Shaping a small binder against a RelE/ParE family toxin

A leucine sits in a loop between two helices of this target, offering a greasy side chain beside an arginine and a glutamine. Aromatic residues and more arginines lie nearby. The protein is a type II toxin-antitoxin system toxin of the RelE/ParE family, from a Chloroflexota bacterium, and the sequence may cover just one domain.

Target: MKPLIRFRVEARLDIQEAYDWYEERLQGIGDRFLAAVDQCIDRVAANPSGFPTVYADVRRALLQRFPYSVLYRVEGDFITVLGCFHGRRDPRTSEERR

Starting binder, 90 residues: SNVERIKQAIAFADENIAKVERMAKDPGSGMSGEEAAAILKRLRELKAKLEEMKKEFEEIEGKGEKVPKEREEEMYDIFEEMMTLVPGHQ

Predicted complex (target, then binder):
């Protein structure tokens, strides 16, 4: 199990923006958000094709406990994280791929 | 300090309660009165837990001691639950 993870600049900025938003609301919660991102990336790395496509070859994996998603693409030996977006709550997006 | 952190969490609870109350009164929000009542009940329960914890944290830190890690983690868990209760939030 050896895919390399790389982040687009935009994805790093998304994560930083979310981290800052959370820290403004509860000091220390941002580290829990980062841990949730890391855990999501680990699940993606363990099963890169296991998450639904949202368009073209871009897939979306939901974070646990935070209303955010990681968008990614598999590019050869790399998993490229394209973004990390706040999602609106939607029963359809939470039900099918547990 | 954890006293300051718990105050932040309580403020977040109040912010969310106010938001849900506004959504319940806004026909365009898509939130039914029954849905709003259920969310508000849970938010108020979580706020009550945070208020109790605040008193505990004030006593502990007033003695110069550290809040136990498990209680600190519970505060963060409550915050995270509040995040999942309110639709369309950050």
């Amino acid at each position: 199990m050896k895919p390399l993870i790389r982040f687009r600049v935009e994805a790093r900025l998304d994560i930083q923006e979310a981290y800052d938003w959370y820290e403004e609301r509860l000091q220390g919660i941002g580290d829990r958000f980062l841990a949730a991102v890391d855990q999501c990336i680990d699940r993606v790395a363990a099963n890169p094709s296991g998450f639904p496509t949202v368009y073209a070859d871009v897939r979306r994996a939901l974070l646990q406990r935070f209303p955010y998603s990681v968008l990614y693409r598999v590019e050869g030996d790399f998993i490229t994280v394209l973004g990390c977006f706040h999602g609106r709550r939607d029963p359809r997006t939470s039900e099918e791929r547990r | 300090s954890n006293v300051e952190r718990i105050k932040q969490a309580i403020a977040f609870a109040d912010e969310n309660i106010a938001k849900v109350e506004r959504m319940a009164k806004d026909p365009g929000s898509g939130m039914s009165g029954e849905e709003a009542a259920a969310i508000l009940k849970r938010l108020r329960e979580l706020k009550a837990k945070l208020e109790e914890m605040k008193k505990e944290f004030e006593e502990i830190e007033g003695k110069g001691e550290k809040v136990p890690k498990e209680r600190e983690e519970e505060m963060y868990d409550i915050f995270e639950e509040m995040m999942t209760l309110v639709p369309g939030h950050q």

Every structure and binding effect here is a computer prediction, with nothing measured in the lab.

That leucine is the target's Leu26. The binder meets its loop with Arg5 and Gln8 from helix 1 and Tyr76 and Phe79 from helix 3. Also on helix 3, Glu73, Asp77 and Glu80 face the target's Arg32 and Arg65. Each step swaps binder residues in the best design so far, initially the starting sequence, and is compared with it.

For this binder, p.Arg5Tyr with p.Tyr76Arg is predicted to hinder binding severely. Both original residues hydrogen-bond to the backbone of the target's Gln27 and touch Leu26, and Tyr76 also lies against Gly28, Ile29 and Arg32. The variant has no reliable bound arrangement. An arginine beside the target's Arg32 could be repelled, but either swap may be responsible.

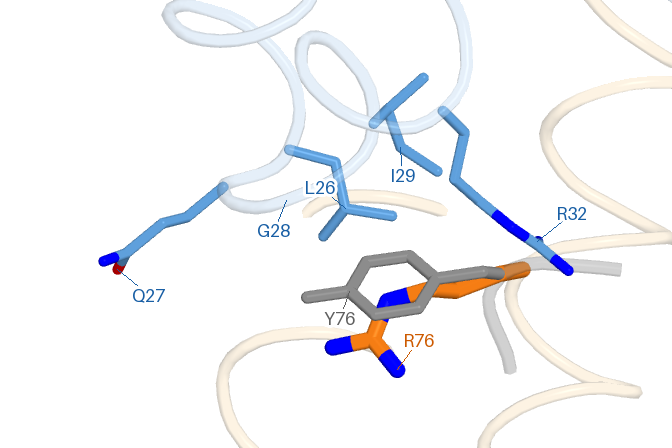
The binder's p.Tyr76Arg beside target Leu26, Gln27, Ile29 and Arg32, with the old side chain gray, the new one orange and target residues blue. Here and below, any dashes link polar atoms that lie close in one sampled model; some don't hold up in repeat predictions, and the text doesn't count them.

The next step pairs p.Phe79Tyr with p.Glu80Asp, and the computed verdict is strongly detrimental. Phe79 rests on the target's Arg25, Leu26 and Ile29, while Glu80 touches Ile29 and Phe66 and forms salt bridges with Arg32 and Arg65. Adding a hydroxyl to one and shortening the other may spoil the fit. The variant cannot be placed confidently enough to tell.

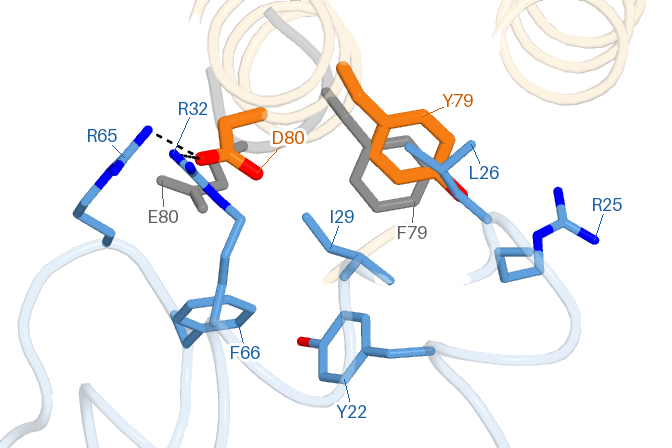
Binder swaps p.Glu80Asp and p.Phe79Tyr with target Arg25, Leu26, Ile29, Arg32, Arg65 and Phe66.

With p.Gly88Asn, the predicted change in binding is essentially none. In the binder's tail, glycine and asparagine alike only graze the target's His86. The binder's His89 loses its backbone hydrogen bond to that histidine, while its Met75 gains contact with Leu26. This peripheral position seems to have room to spare, and the starting design stays.

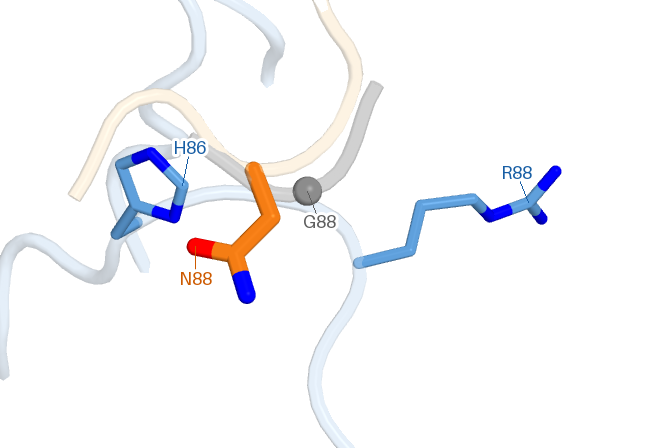
Binder swap p.Gly88Asn near the target's His86 and Arg88.

Together, p.Ala9Leu and p.Phe79Leu are expected to hurt binding badly. Ala9, on helix 1, only brushes the target's Leu26, against which Phe79 also rests. No dependable complex emerges. Leucine keeps position 79 greasy but gives up the broad ring, and at position 9 it may crowd the loop.

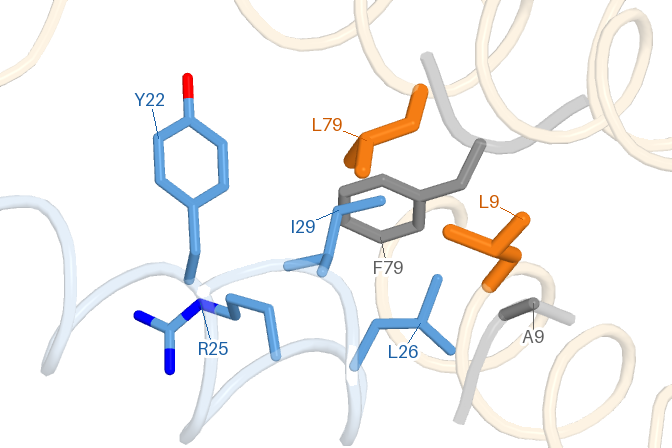
Binder swaps p.Phe79Leu and p.Ala9Leu with target Tyr22, Arg25, Leu26 and Ile29.

The variant carrying p.Gln8Tyr and p.Gln90Lys is modelled as highly detrimental. Gln8 leans on the target's Arg25 and Leu26 and hydrogen-bonds to the Gln27 backbone, whereas the terminal Gln90 merely skims Trp21, Tyr68 and His86. The variant's placement is uncertain. Replacing a slim amide with a ring at position 8 disturbs more contact, making it the likelier cause, though unproven.

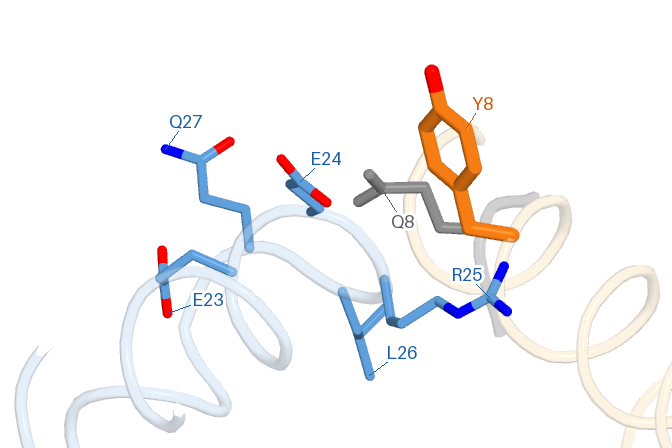
Binder swap p.Gln8Tyr beside the target's Glu23 to Gln27.

For p.Phe79Tyr with p.Gln90Phe, predicted binding shows a plain decrease. Tyr79 keeps the target's Leu26 and Ile29 but lets go of Arg25, and Phe90 finds no lasting partner. The binder's Thr84 picks up Arg65, but Asp77 loses its salt bridge there and His89 loses its bond to His86. Tyrosine at 79 can evidently still dock, which suggests that Asp80 contributed to the earlier collapse.

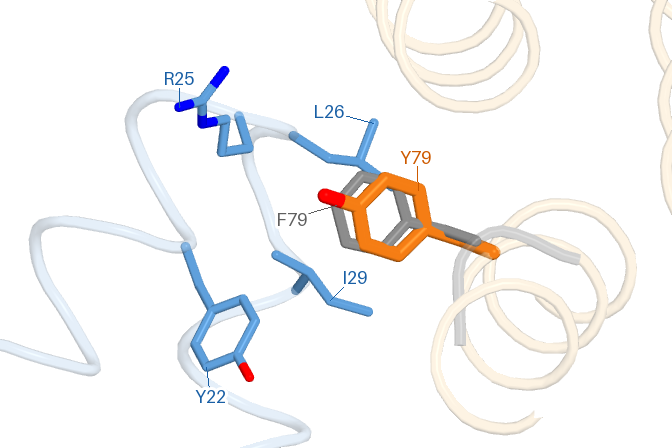
Binder swap p.Phe79Tyr with target Tyr22, Arg25, Leu26 and Ile29.

Combining p.Gln8Thr and p.Phe79Ile is predicted to hinder binding greatly. Both positions originally press on the target's Arg25 and Leu26, and the variant finds no convincing way to dock. Threonine may be too short to reach the Gln27 backbone, and isoleucine lacks the flat ring. Both also branch close to the main chain, which helices tend to dislike.

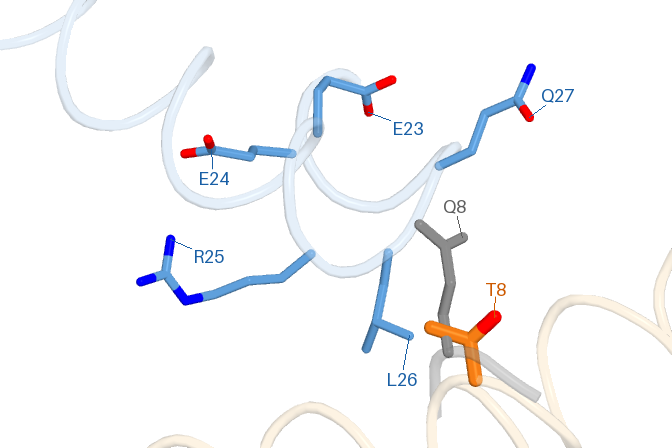
Binder swap p.Gln8Thr alongside target Arg25, Leu26 and Gln27.

For p.Glu73Ala plus p.Met75Gln, the computed verdict is very unfavorable. Alanine gives up Glu73's salt bridge with the target's Arg32, and Gln75 just grazes Leu26, where methionine had no regular contact. The binder's Arg5 also loses its hydrogen bond to Gln27. The missing charge pair is a plausible cause, although the swaps are not separated.

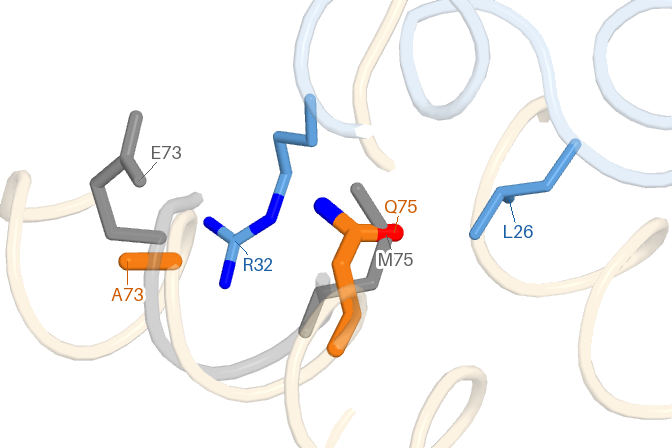
Binder swaps p.Glu73Ala and p.Met75Gln near target Leu26 and Arg32.

The expected change from p.Gln8Lys alone is a clear decrease in binding. Lysine hardly touches the target's Arg25 and Leu26, and the hydrogen bond to the Gln27 backbone disappears. This lone swap shows that position 8 matters. Glutamine's amide can both donate and accept hydrogen bonds, while lysine only donates and brings positive charge near Arg25.

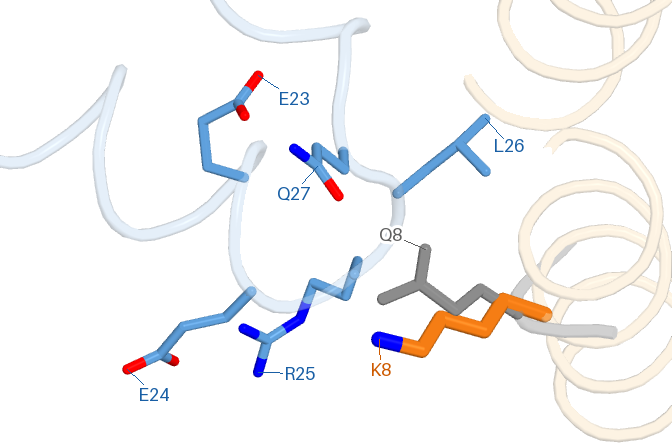
Binder swap p.Gln8Lys facing the target's Glu23 to Gln27.

Making p.Ala9Lys and p.Leu85Ser is predicted to set binding far back, with no trustworthy complex. Ala9 sits at the edge of the target's Leu26, and Leu85, on helix 3, has no consistent target contact. Both larger residues tried at position 9 accompany large losses, hinting at limited space, but serine at 85 could also unsettle the binder's own fold.

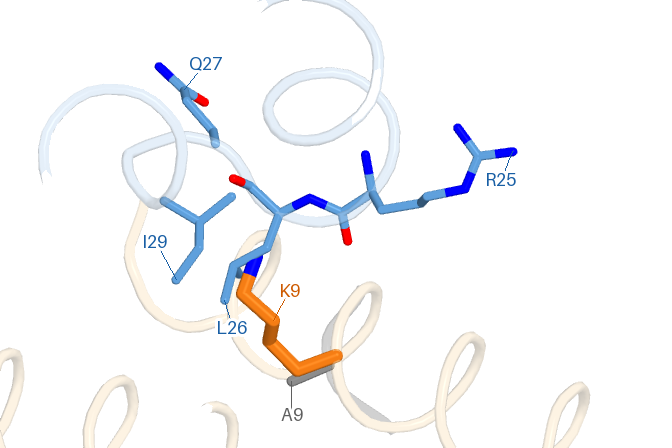
Binder swap p.Ala9Lys, laid onto the earlier design's pose, near target Arg25, Leu26, Gln27 and Ile29.

On its own, p.Phe79His is judged strongly detrimental to predicted binding. The binder can no longer be placed with confidence, and here a single swap is responsible. Histidine is aromatic but smaller and more polar than phenylalanine. The surface formed by the target's Arg25, Leu26 and Ile29 appears to want a large nonpolar ring, consistent with the tyrosine, leucine and isoleucine variants.

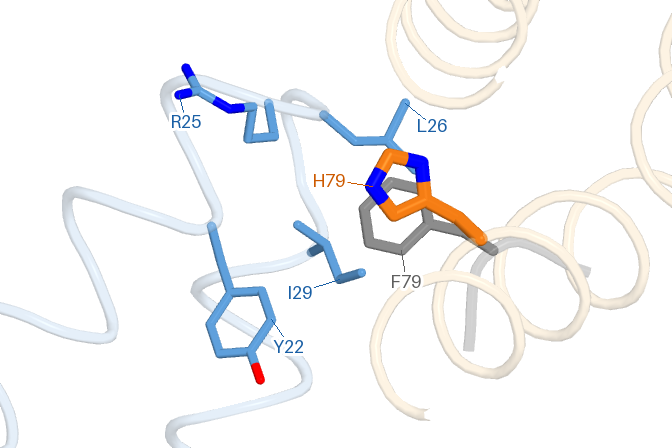
Binder swap p.Phe79His with target Tyr22, Arg25, Leu26 and Ile29.

With p.Met75Ile and p.Asp77Ser, computed binding is about unchanged. Ile75 brushes the target's Leu26, and serine drops Asp77's salt bridges with Arg32 and Arg65. Elsewhere, the binder's Glu15 pairs with Arg25 and Gln90 settles on His86, while Glu80 leaves Phe66 and His89 loses its backbone bond. Asp77 looks dispensable here, perhaps because gains offset losses. The starting design remains the best design so far.

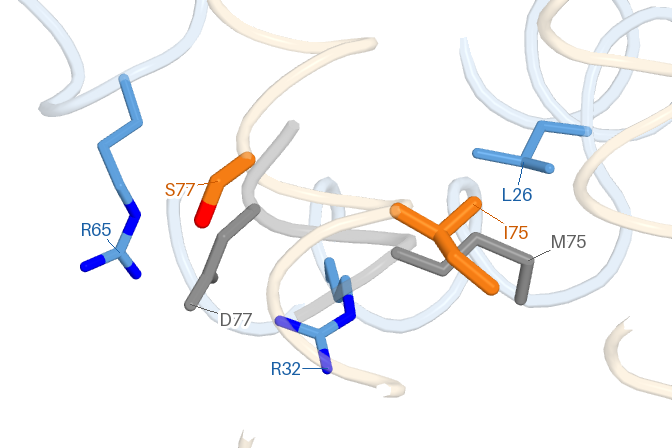
Binder swaps p.Asp77Ser and p.Met75Ile near target Leu26, Arg32 and Arg65.

For this binder, p.Tyr76Ile with p.Phe79Leu is expected to weaken binding sharply. The original rings share the target's Leu26 and Ile29, and Tyr76 adds its hydrogen bond to Gln27. With both replaced, no credible bound structure remains. Greasiness alone apparently cannot substitute for their shape and reach.

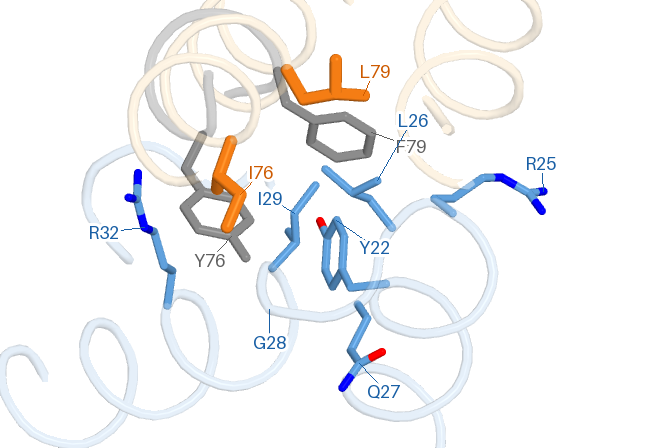
Binder swaps p.Tyr76Ile and p.Phe79Leu against target Tyr22, Arg25 to Ile29, and Arg32.

The p.Glu80Ile variant receives a predicted verdict of beneficial. Isoleucine keeps the contacts with the target's Ile29, Arg65 and Phe66 while giving up the salt bridges. The binder's Glu73 now engages Arg65 through a salt bridge and a backbone hydrogen bond, Asp77 releases Arg32, and Met83 trades Phe66 for Trp21.

Despite the arginines around it, position 80 seems to be mainly a nonpolar spot. That would also fit the poor showing of the variant with aspartate, which keeps the charge and has less carbon to pack. Ile80 is carried forward in the new best design so far.

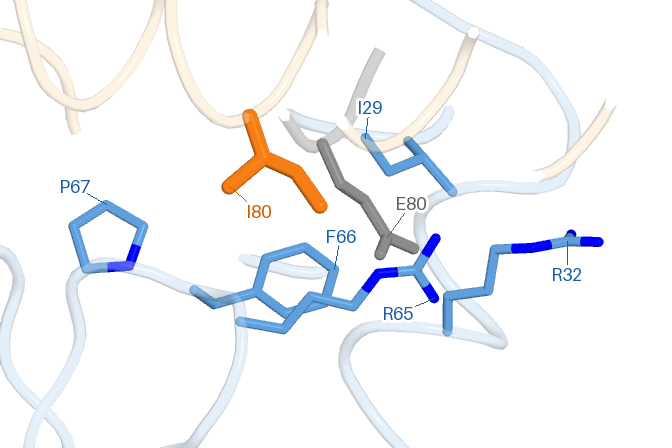
Binder swap p.Glu80Ile among target Ile29, Arg32, Arg65, Phe66 and Pro67.

On that background, the modelled change for p.Tyr76Ile is a plain decrease in binding. Isoleucine makes only glancing contact with the target's Leu26, Ile29, Arg32 and Arg65, losing tyrosine's close packing and its bond to the Gln27 backbone. The binder's Glu73 also loses its backbone hydrogen bond with Arg65, though Met83 gains Pro67. Tyrosine probably suits this spot by supplying both a ring and a hydroxyl.

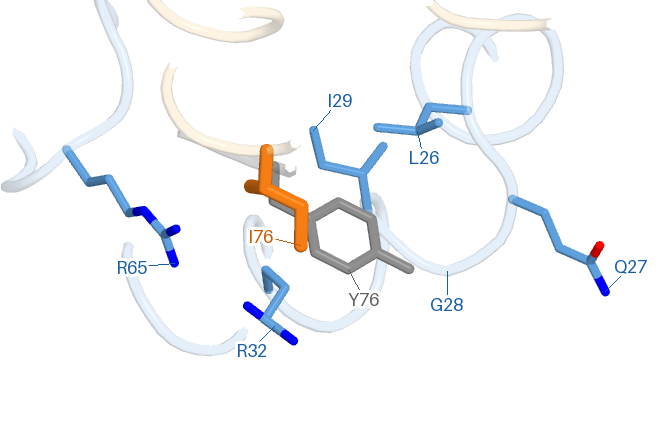
Binder swap p.Tyr76Ile with target Leu26 to Ile29, Arg32 and Arg65.

Together, p.Gln8Met and p.Glu73Arg are predicted to hinder binding heavily. Met8 lies against the target's Arg25 and Leu26 but lacks glutamine's hydrogen bond to Gln27. Arg73 puts positive charge beside Arg32 and Arg65, where glutamate formed salt bridges. Either could hurt, and both agree with earlier losses at these positions.

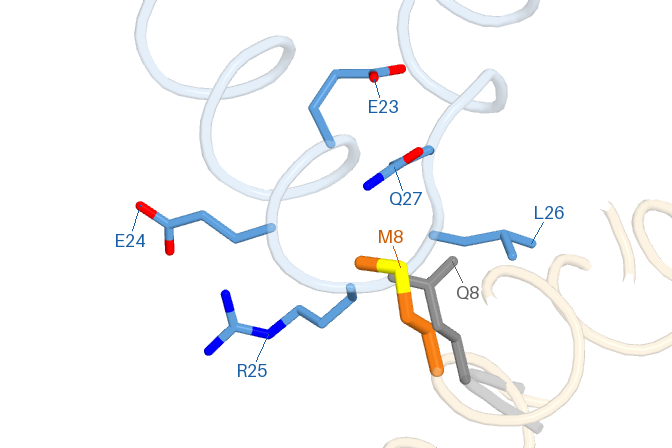
Binder swap p.Gln8Met next to the target's Glu23 to Gln27.

For p.Glu15Pro with p.Met83Gln, the computed verdict is favorable. Gln83 keeps methionine's contacts with the target's Trp21 and Tyr22, adds Pro67, and hydrogen-bonds to Tyr22. Glu15 only grazed Arg25, and proline has no persistent contact. The binder's Ala9 now meets Leu26, and Phe79 reaches Trp21.

The new hydrogen bond is a tempting explanation, but proline can bend a helix and may help reposition helix 1, so neither swap earns sole credit. Both are kept.

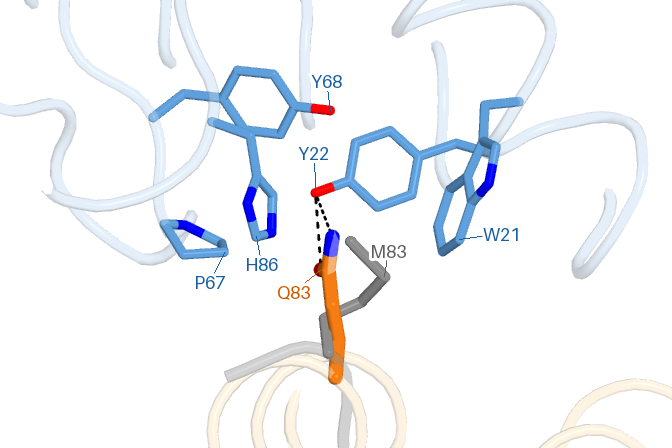
Binder swap p.Met83Gln with target Trp21, Tyr22, Pro67, Tyr68 and His86.

That design, carrying p.Glu15Pro, p.Glu80Ile and p.Met83Gln, is the best overall. Its predicted binding is far better than the starting design's, and its interface is modelled with confidence.

Final binder: SNVERIKQAIAFADPNIAKVERMAKDPGSGMSGEEAAAILKRLRELKAKLEEMKKEFEEIEGKGEKVPKEREEEMYDIFIEMQTLVPGHQ

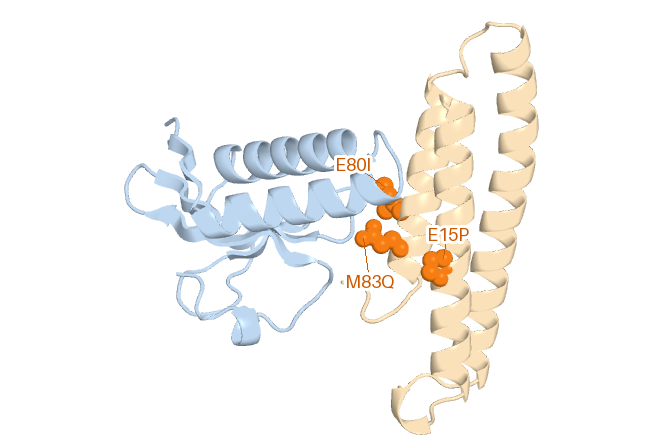
The whole final complex, with the target pale blue, the binder pale orange and side chains that differ from the start as orange spheres.

The predictions favor a binder that grips the target's Leu26 loop from helices 1 and 3. Phenylalanine at binder position 79 covers Leu26, Ile29 and their neighbors, while tyrosine at 76 and glutamine at 8 combine packing with hydrogen bonds to the Gln27 backbone. Arg5 bonds there too, though it is never changed alone.

Around that center, they favor nonpolar isoleucine at 80 against the target's Ile29 and Phe66, and glutamate at 73 facing Arg32 and Arg65. With less certainty, they support a small residue at 9 and glutamine at 83 beside Tyr22, the latter seen only with Pro15. Positions 77 and 88 appear more forgiving. The changes to avoid are smaller or more polar replacements for the ring at 79, loss of the ring at 76 or the amide at 8, and probably added positive charge near the target's arginines.